# Side-chain swaps in a minibinder against a family I36 peptidase inhibitor

A phenylalanine on a short helical turn, flanked by a lysine and a tyrosine, is the most distinctive residue of the site examined here. It belongs to the target, a family I36 peptidase inhibitor from Pseudonocardiaceae, whose sequence below may represent one domain of the protein. All structures and binding effects described here are computed, and none is measured in the laboratory.

Target sequence: MLSIKKFGAVVAATAMSVGLLTVPASAEASKACRNIGNGDLCVEVVKFYSIAKVSYRKTAGAPYTGELVLWDRFGWQRANSTATWYVGSYYSQEFHTDFMHTCITAGIHEPPAGDNIWGGKLCF

Starting minibinder, 85 residues: LLKYMKQLYNIKQEFIENLDDLLEKYSPKEIEKMLKEKIEEKVKEVSDISKEEKEELKKVGKYQRKAFKVYLKRYLKFKKKQENN

Co-folded model of the target and the binder:
């Protein structure tokens, strides 16, 4: 019987109340992650809030210092601050962005002039 | 509530879609003010949702304005680069 479906959906939606925002389940959230070796680099979108959240959770490896970025149609947006991850660390950055027929990709930029490491990708 | 959130999002998207036309007539600051006024007017019209839902709708309006401000800065930078090429 489907009454369990509603309870299960509520639990899943609660688990997806994500990025510390109280978001209605129907606010069109999407998330894509990529394991980049030493951690999970994700982008999550809540469309009608026009926010993309980029996050990195480090699960292995030596300490890492970098800047969260979002790749979009104009190139990339930068957090303009660095973070240092140790195993178990989690940091995120919200970017205000548009979703018009484009893809967005999570990234980390290594200072001072290192390459970008690309994570999860969402297309609209 | 979702219906109204979508409407605010769509207002911002219309400004983006018509941005070249708007920039022919108005400064960036004027365009941001026009968006603010249109969003605030729409929120004011809404009367069939709870107080808590109306506060959330106001937050969504602020997010649309922030997203537009970021878009506008980057769009103008992109256009300036094209003119120099």

The binder's helix 1 lies against that phenylalanine, target F48, and extends to target D98 and M100. Its helix 3 runs from target Y49 past H96 to a loop bearing target F74. Each mutant is compared with the parent sequence, meaning the best design at that point.

## L1A, E40D and Q64N

The mutant carrying L1A, E40D and Q64N is a far better predicted binder. On helix 3, N64 hydrogen-bonds to target S50 and the backbone of target F48, just as glutamine does. Being one methylene shorter, it may hold these bonds with less loss of flexibility. Binder positions 1 and 40 have no lasting contact with the target before or after, but the contribution of each swap remains unresolved. All three enter the parent sequence.

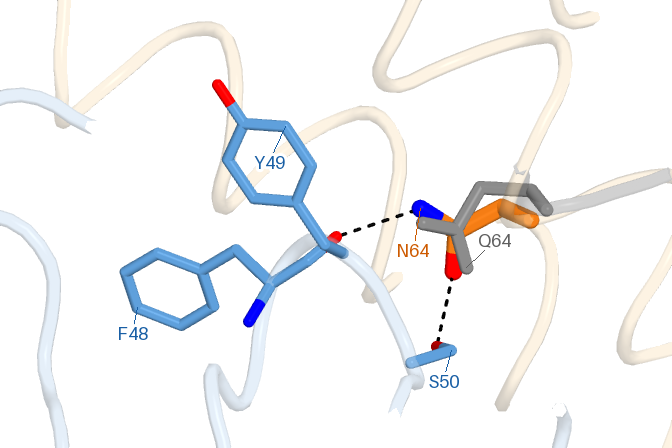
Q64N beside target F48, Y49 and S50, with the old side chain in gray, the new one in orange and target residues in blue. Throughout, dashed lines are the polar contacts of just the one model drawn; the text goes by what most predictions agree on, which may be fewer bonds.

## L2N, Y9N and E56Q

Together, L2N, Y9N and E56Q are predicted to destabilize the complex severely. In the parent sequence, L2 rests on target S26 and F48, Y9 on target K47 and F48, and E56 hydrogen-bonds to target Y49. The mutant cannot be placed reliably on the target. Small polar asparagines on helix 1 plausibly give the F48 ring too little cover, although the lost charge at binder position 56 may also matter.

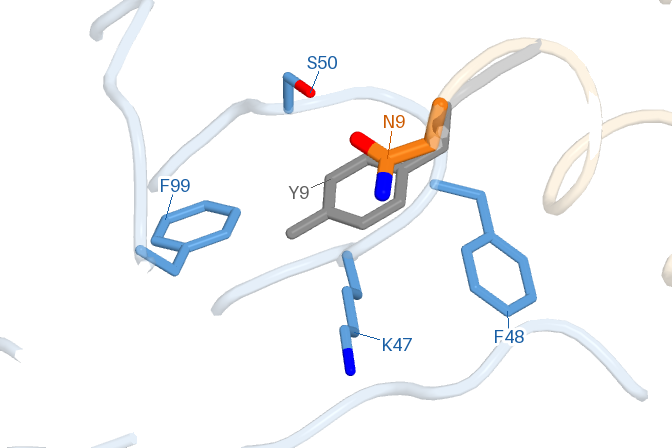
Y9N overlaid on the parent pose, near target K47, F48, S50 and F99.

## K6E

On its own, K6E is predicted to be helpful, and it joins the parent sequence. Lysine and glutamate both lie against target F48 from helix 1, so the contacts do not explain the gain. One possibility is that an acidic residue relieves charge repulsion in this lysine-rich binder.

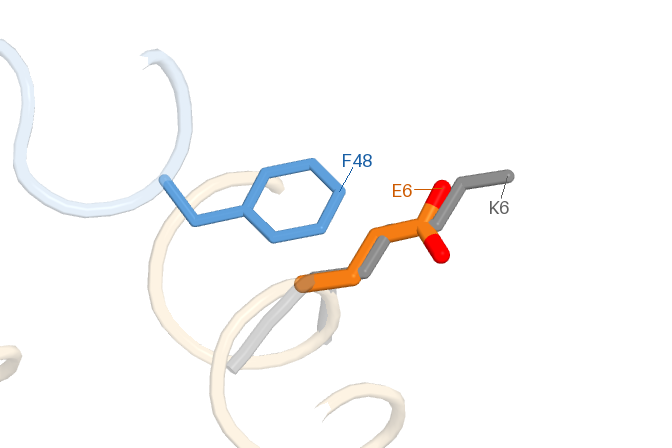
K6E next to target F48.

## V60F

V60F makes a much poorer predicted binder. The valine on helix 3 sits against target Y49, whereas phenylalanine reaches both F48 and Y49, and the binder moves. Binder V70 gains contact with target H96, but helix 1 pays for it: M5 leaves target F48, Y9 leaves target K47, and K12 loses the salt bridge it makes with target D98 in the parent sequence. The ring seems too large for the space and may lever helix 1 out of position.

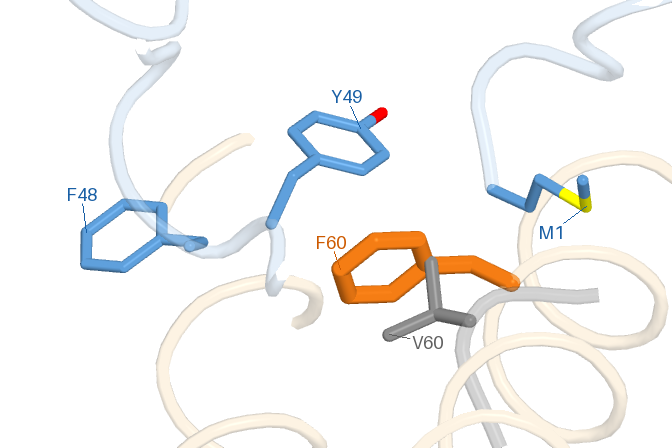
V60F with target F48 and Y49.

## L2Q, M5G, Y9F and N64G

The combination of L2Q, M5G, Y9F and N64G is predicted to be very harmful. Binder Q2 and G5 only graze target F48, which leucine and methionine cover, and G64 lacks the amide that bonds to target F48 and S50. In the altered pose, binder F9 keeps target K47 and F48 and adds F99, while binder Q13 meets target M100. These additions apparently cannot offset the losses, and the glycines may also weaken their helices.

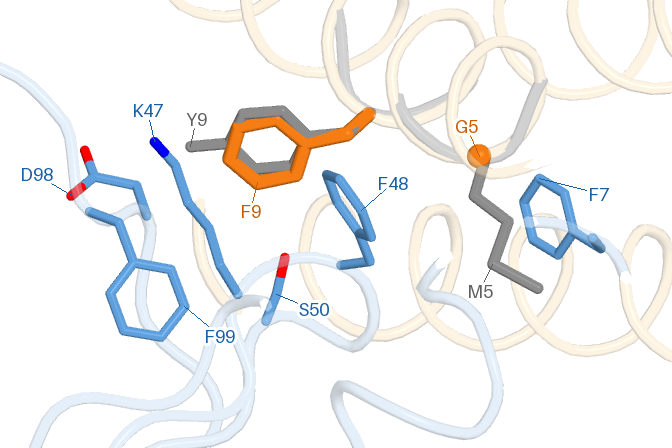
Y9F and M5G near target K47, F48 and F99, with the parent binder overlaid on the new pose.

## Y71L

Y71L is predicted to destabilize the complex greatly. Leucine on helix 3 still touches target F74 and D98, the partners of the tyrosine. Elsewhere, binder K12 and I16 both lose target D98, while binder E17 gains target M100. A broad aromatic ring may fill the space between these target loops in a way that a shorter, branched side chain cannot.

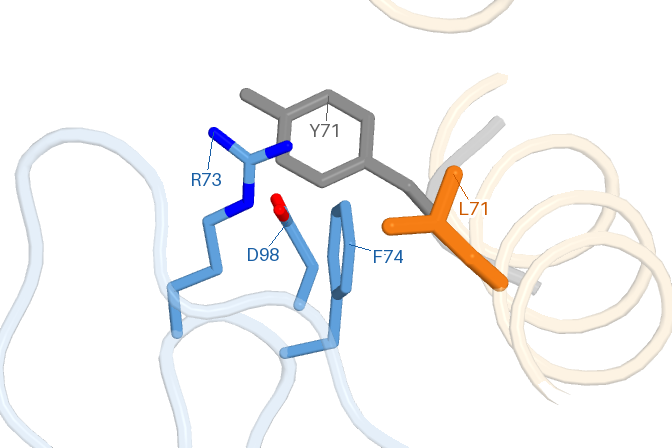
Y71L among target R73, F74 and D98.

## A67H

With A67H, the design is a far poorer predicted binder. Alanine on helix 3 contacts only target H96. Histidine also reaches target S50, T97 and D98, and hydrogen-bonds to the backbone of T97 and D98. However, binder K12 and I16 part from target D98, and binder L2 from target S26. Added bulk in the middle of the interface probably wins local contacts at the expense of the fit of helix 1.

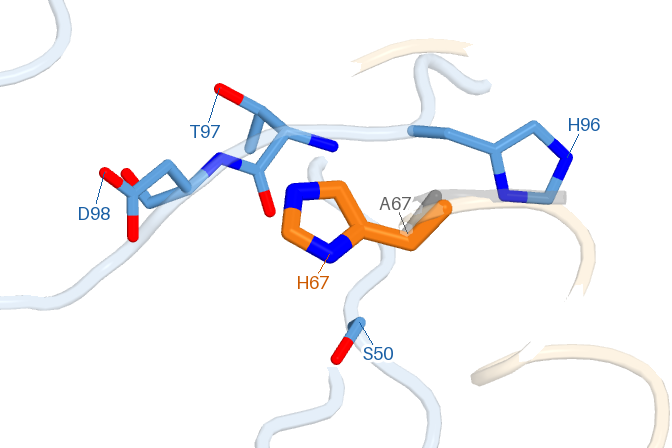
A67H against target S50, H96, T97 and D98.

## M5W, E6Y, Y9S and E56V

Introducing M5W, E6Y, Y9S and E56V is predicted to be highly harmful. The parent's M5, E6 and Y9 surround target F48, and its E56 bonds to target Y49. No dependable pose emerges for the mutant. The new rings could crowd target F48 while serine leaves a gap beside it, and a valine side chain cannot accept a hydrogen bond.

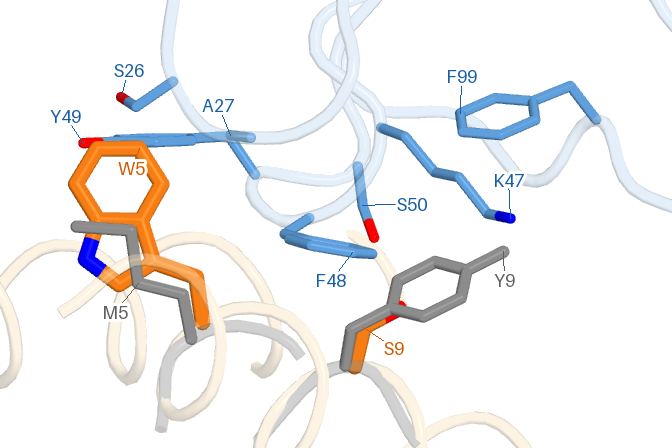
Y9S and M5W overlaid on the parent pose, around target K47, F48 and Y49.

## Y9F, Y63F and A67H

The Y9F, Y63F and A67H mutant is a much poorer predicted binder. Its position on the target is uncertain, so only the old contacts are known: binder Y9 lies on target K47 and F48, Y63 on target Y49, I51 and H96, and A67 on target H96. Because A67H alone is already predicted to be very harmful, this result says little about the value of either tyrosine hydroxyl.

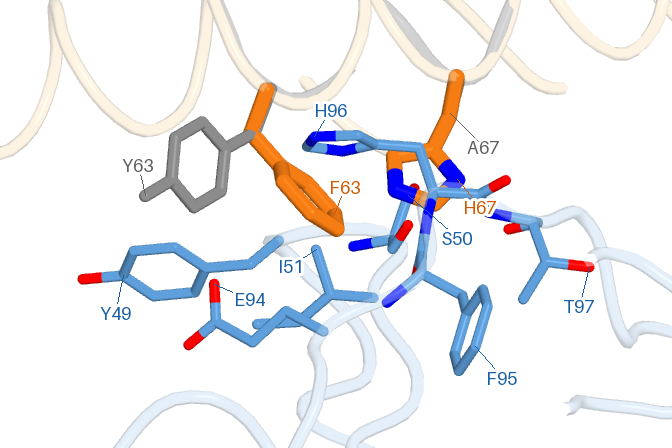
Y63F and A67H overlaid on the parent pose, beside target Y49, I51 and H96.

## Y9G, N64V and K66H

Y9G, N64V and K66H are jointly predicted to destabilize the complex by a wide margin. The swaps remove the ring lying on target K47 and F48, the amide bonded to target F48 and S50, and the long lysine chain against target H96. No trustworthy arrangement is found for the mutant. Losing both packing and hydrogen bonding around target F48 is a likely cause.

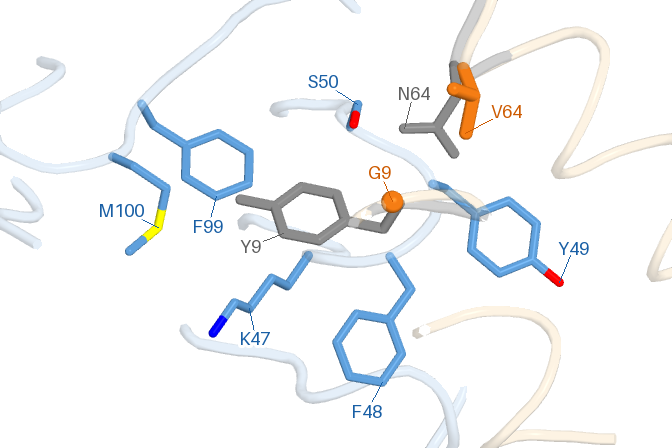
Y9G and N64V overlaid on the parent pose, with target K47, F48 and S50.

## I16S, Y63W, V70L and R74S

Combining I16S, Y63W, V70L and R74S yields a far poorer predicted binder, with no well-defined pose. In the parent sequence, R74 forms a salt bridge with target D72, bonds to the backbone of target F74 and leans on target F74 and Q77. Serine has neither the charge nor the reach for this role. The other swaps shrink the side chain at target D98 and enlarge those near target H96, so the cause may be shared.

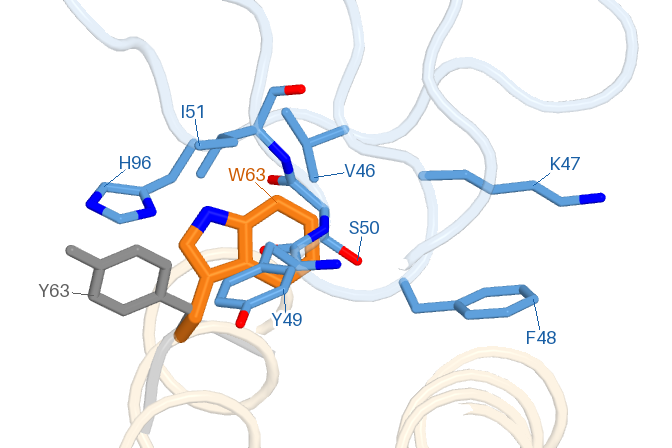
Y63W overlaid on the parent pose, near target Y49, I51 and H96.

## K59Y, K66Y, Y71D and R74K

As a set, K59Y, K66Y, Y71D and R74K are predicted to be very harmful. All lie on helix 3, where the parent's K59 brushes target Y49 and its K66 rests on target H96. The mutant's placement is unresolved. On the old geometry, Y71D would trade a ring for a negative charge beside target D98, and R74K would remove the guanidinium group that pairs with target D72.

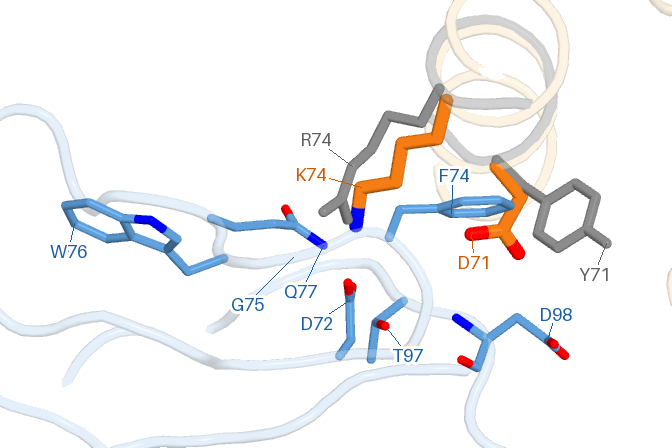
R74K and Y71D overlaid on the parent pose, with target D72, F74, Q77 and D98.

## I16L, E53Q, K54R and K59R

The swaps I16L, E53Q, K54R and K59R are predicted to stabilize the complex, and all four pass into the parent sequence. On helix 1, L16 lies against target M100, whereas isoleucine meets target D98. Binder positions 53 and 54 still make no persistent contact, and position 59 still only skims target Y49.

Binder Y71 gains target R73, while binder L2 leaves target S26 and binder K12 and Q13 give up their polar links to target D98. Leucine against methionine is a good hydrophobic match and may contribute, but its effect cannot be separated from the changes on helix 3.

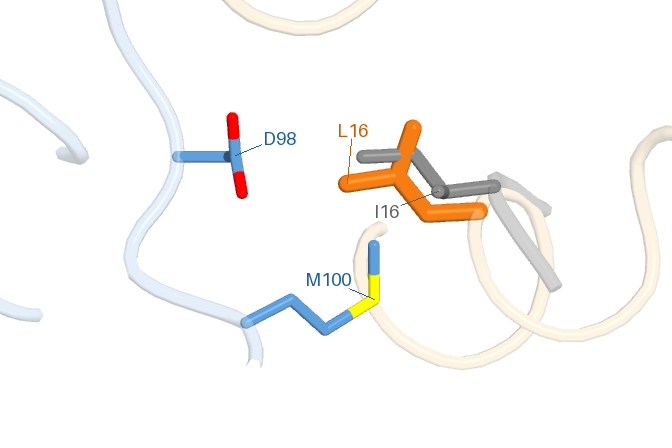
I16L beside target D98 and M100.

## E17P

E17P gives a poorer predicted binder. Either residue makes only glancing contact with target M100, so the interface offers no clear explanation. Proline lacks the backbone NH needed for helical hydrogen bonding and may distort this part of helix 1.

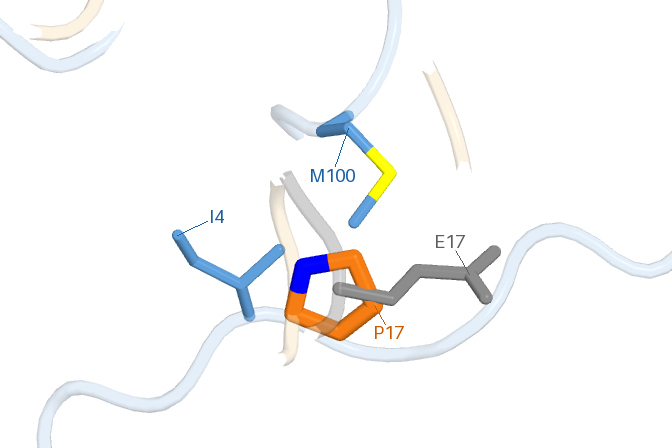
E17P near target I4 and M100, with the parent binder overlaid on the new pose.

## E6D, Y9L, R59Y and F78W

Made together, E6D, Y9L, R59Y and F78W are predicted to destabilize the complex strongly. The parent's E6 and Y9 lie on target F48, its R59 grazes target Y49, and its F78 meets target F74. The mutant has no reliable pose to inspect. Shorter side chains may uncover target F48, and tryptophan may fit poorly at the opposite end of the site.

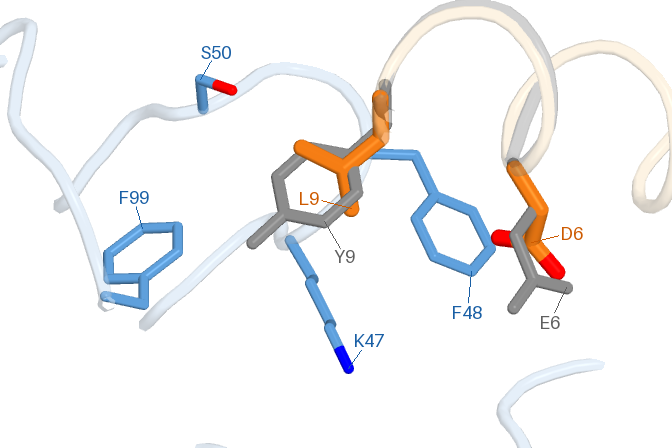
Y9L and E6D overlaid on the parent pose, next to target K47 and F48.

## Y75D

The single swap Y75D is predicted to be severely harmful. Aspartate on helix 3 still touches target F74, as tyrosine does, but the binder repositions and its L2 loses target F48. A small charged group is presumably a poor substitute for an aromatic partner to the target's phenyl ring.

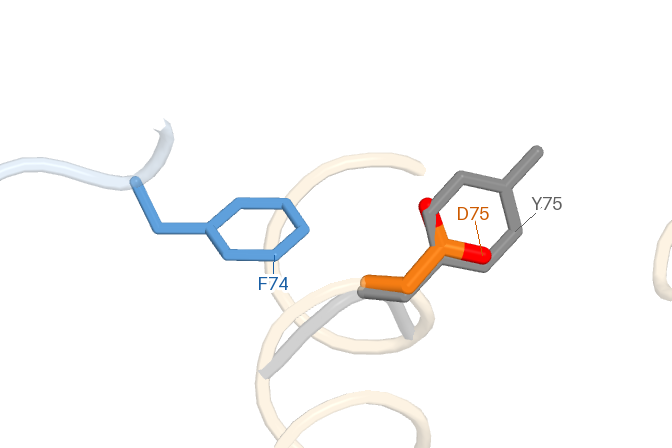
Y75D at target F74, with the parent binder overlaid on the new pose.

## V60L, K66R and Y71P

With V60L, K66R and Y71P, the mutant is a much poorer predicted binder. In the parent sequence, V60 contacts target Y49, K66 contacts target H96, and Y71 spans target R73, F74, D98 and M100. The new contacts cannot be assigned with confidence. Proline removes that bridging ring and probably kinks helix 3, though the larger side chains at binder positions 60 and 66 may add to the cost.

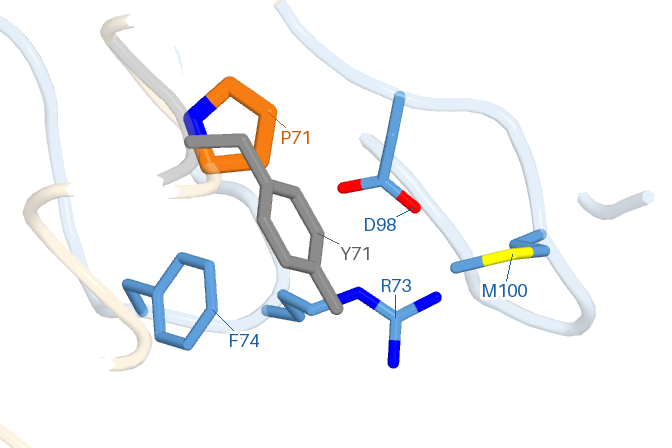
Y71P overlaid on the parent pose, among target R73, F74, D98 and M100.

## E6N, Y71N, R74K and F78L

E6N, Y71N, R74K and F78L are predicted to be highly harmful in combination, and they leave the binding geometry undetermined. E6N removes a charge beside target F48. The others shrink helix 3 side chains that surround target F74, including the arginine paired with target D72. Keeping a positive charge and a hydrophobic group does not rescue this mutant, which suggests that size and shape may also count at this loop.

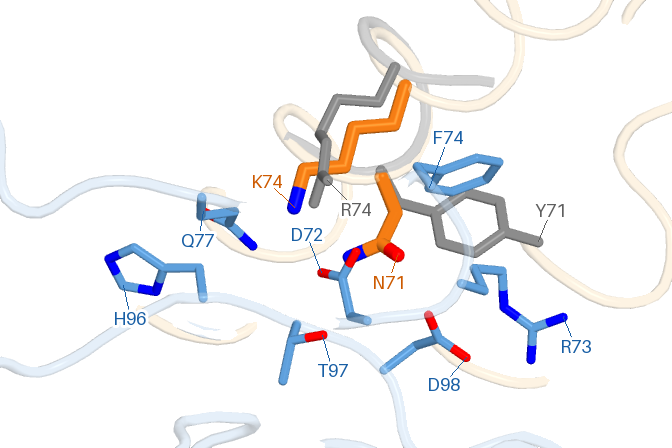
Y71N and R74K overlaid on the parent pose, near target D72, R73, F74 and D98.

## K12R

K12R is predicted to destabilize the complex sharply. Arginine on helix 1 retains the lysine's hydrogen bond to target S50 and also bonds to the backbone of target T97, but the binder settles differently. The contacts alone do not account for the loss. Accommodating the larger guanidinium group may compromise the fit elsewhere.

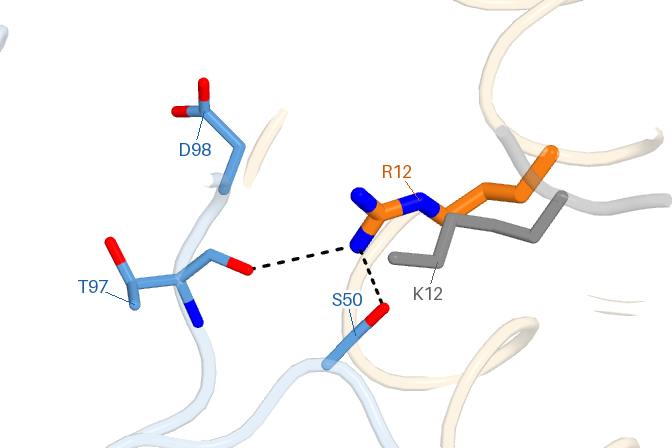
K12R with target S50, T97 and D98.

## The resulting design

The best design overall is the mutant that adds I16L, E53Q, K54R and K59R to the inherited L1A, K6E, E40D and Q64N. It is a far better predicted binder than the starting sequence, and its interface is modelled with confidence.

Final sequence: ALKYMEQLYNIKQEFLENLDDLLEKYSPKEIEKMLKEKIDEKVKEVSDISKEQREELKRVGKYNRKAFKVYLKRYLKFKKKQENN

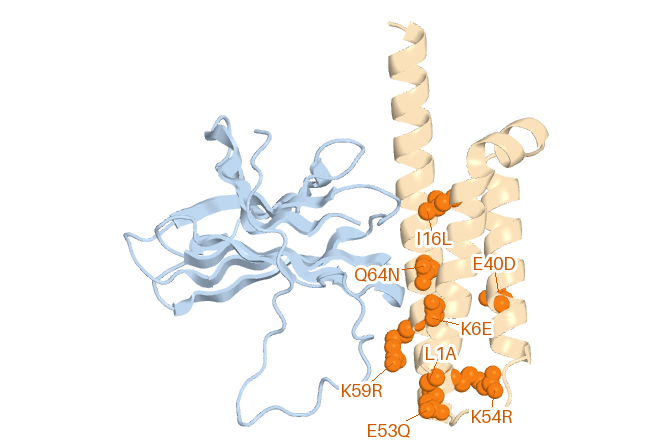
The whole final complex, with the target in pale blue, the binder in pale orange and side chains that differ from the start as orange spheres.

## What the target wants from a binder

The predictions favor a binder that covers both target F48 and target F74. Around F48, the preferred design offers hydrophobic L2 and M5, aromatic Y9, and glutamate in preference to lysine at position 6. An amide at binder position 64 bonds to target S50 and the F48 backbone. Nearby, binder E56, V60 and Y63 meet target Y49, and binder Y63, K66 and V70 meet target H96. Most of these positions change only in groups, so their individual requirements are tentative.

Around target F74, the predictions favor the binder's aromatic Y71, Y75 and F78, with its R74 reaching target D72. Single swaps give the clearest support to the two tyrosines. Leucine at binder position 16 appears to suit target M100.

The predictions disfavor replacing these rings with smaller or acidic side chains, stripping the cover from target F48, and placing proline in the contacting helices. They also disfavor extra bulk at binder positions 12, 60 and 67, where lysine, valine and alanine fare far better than the larger residues tried, even though those residues make new contacts of their own.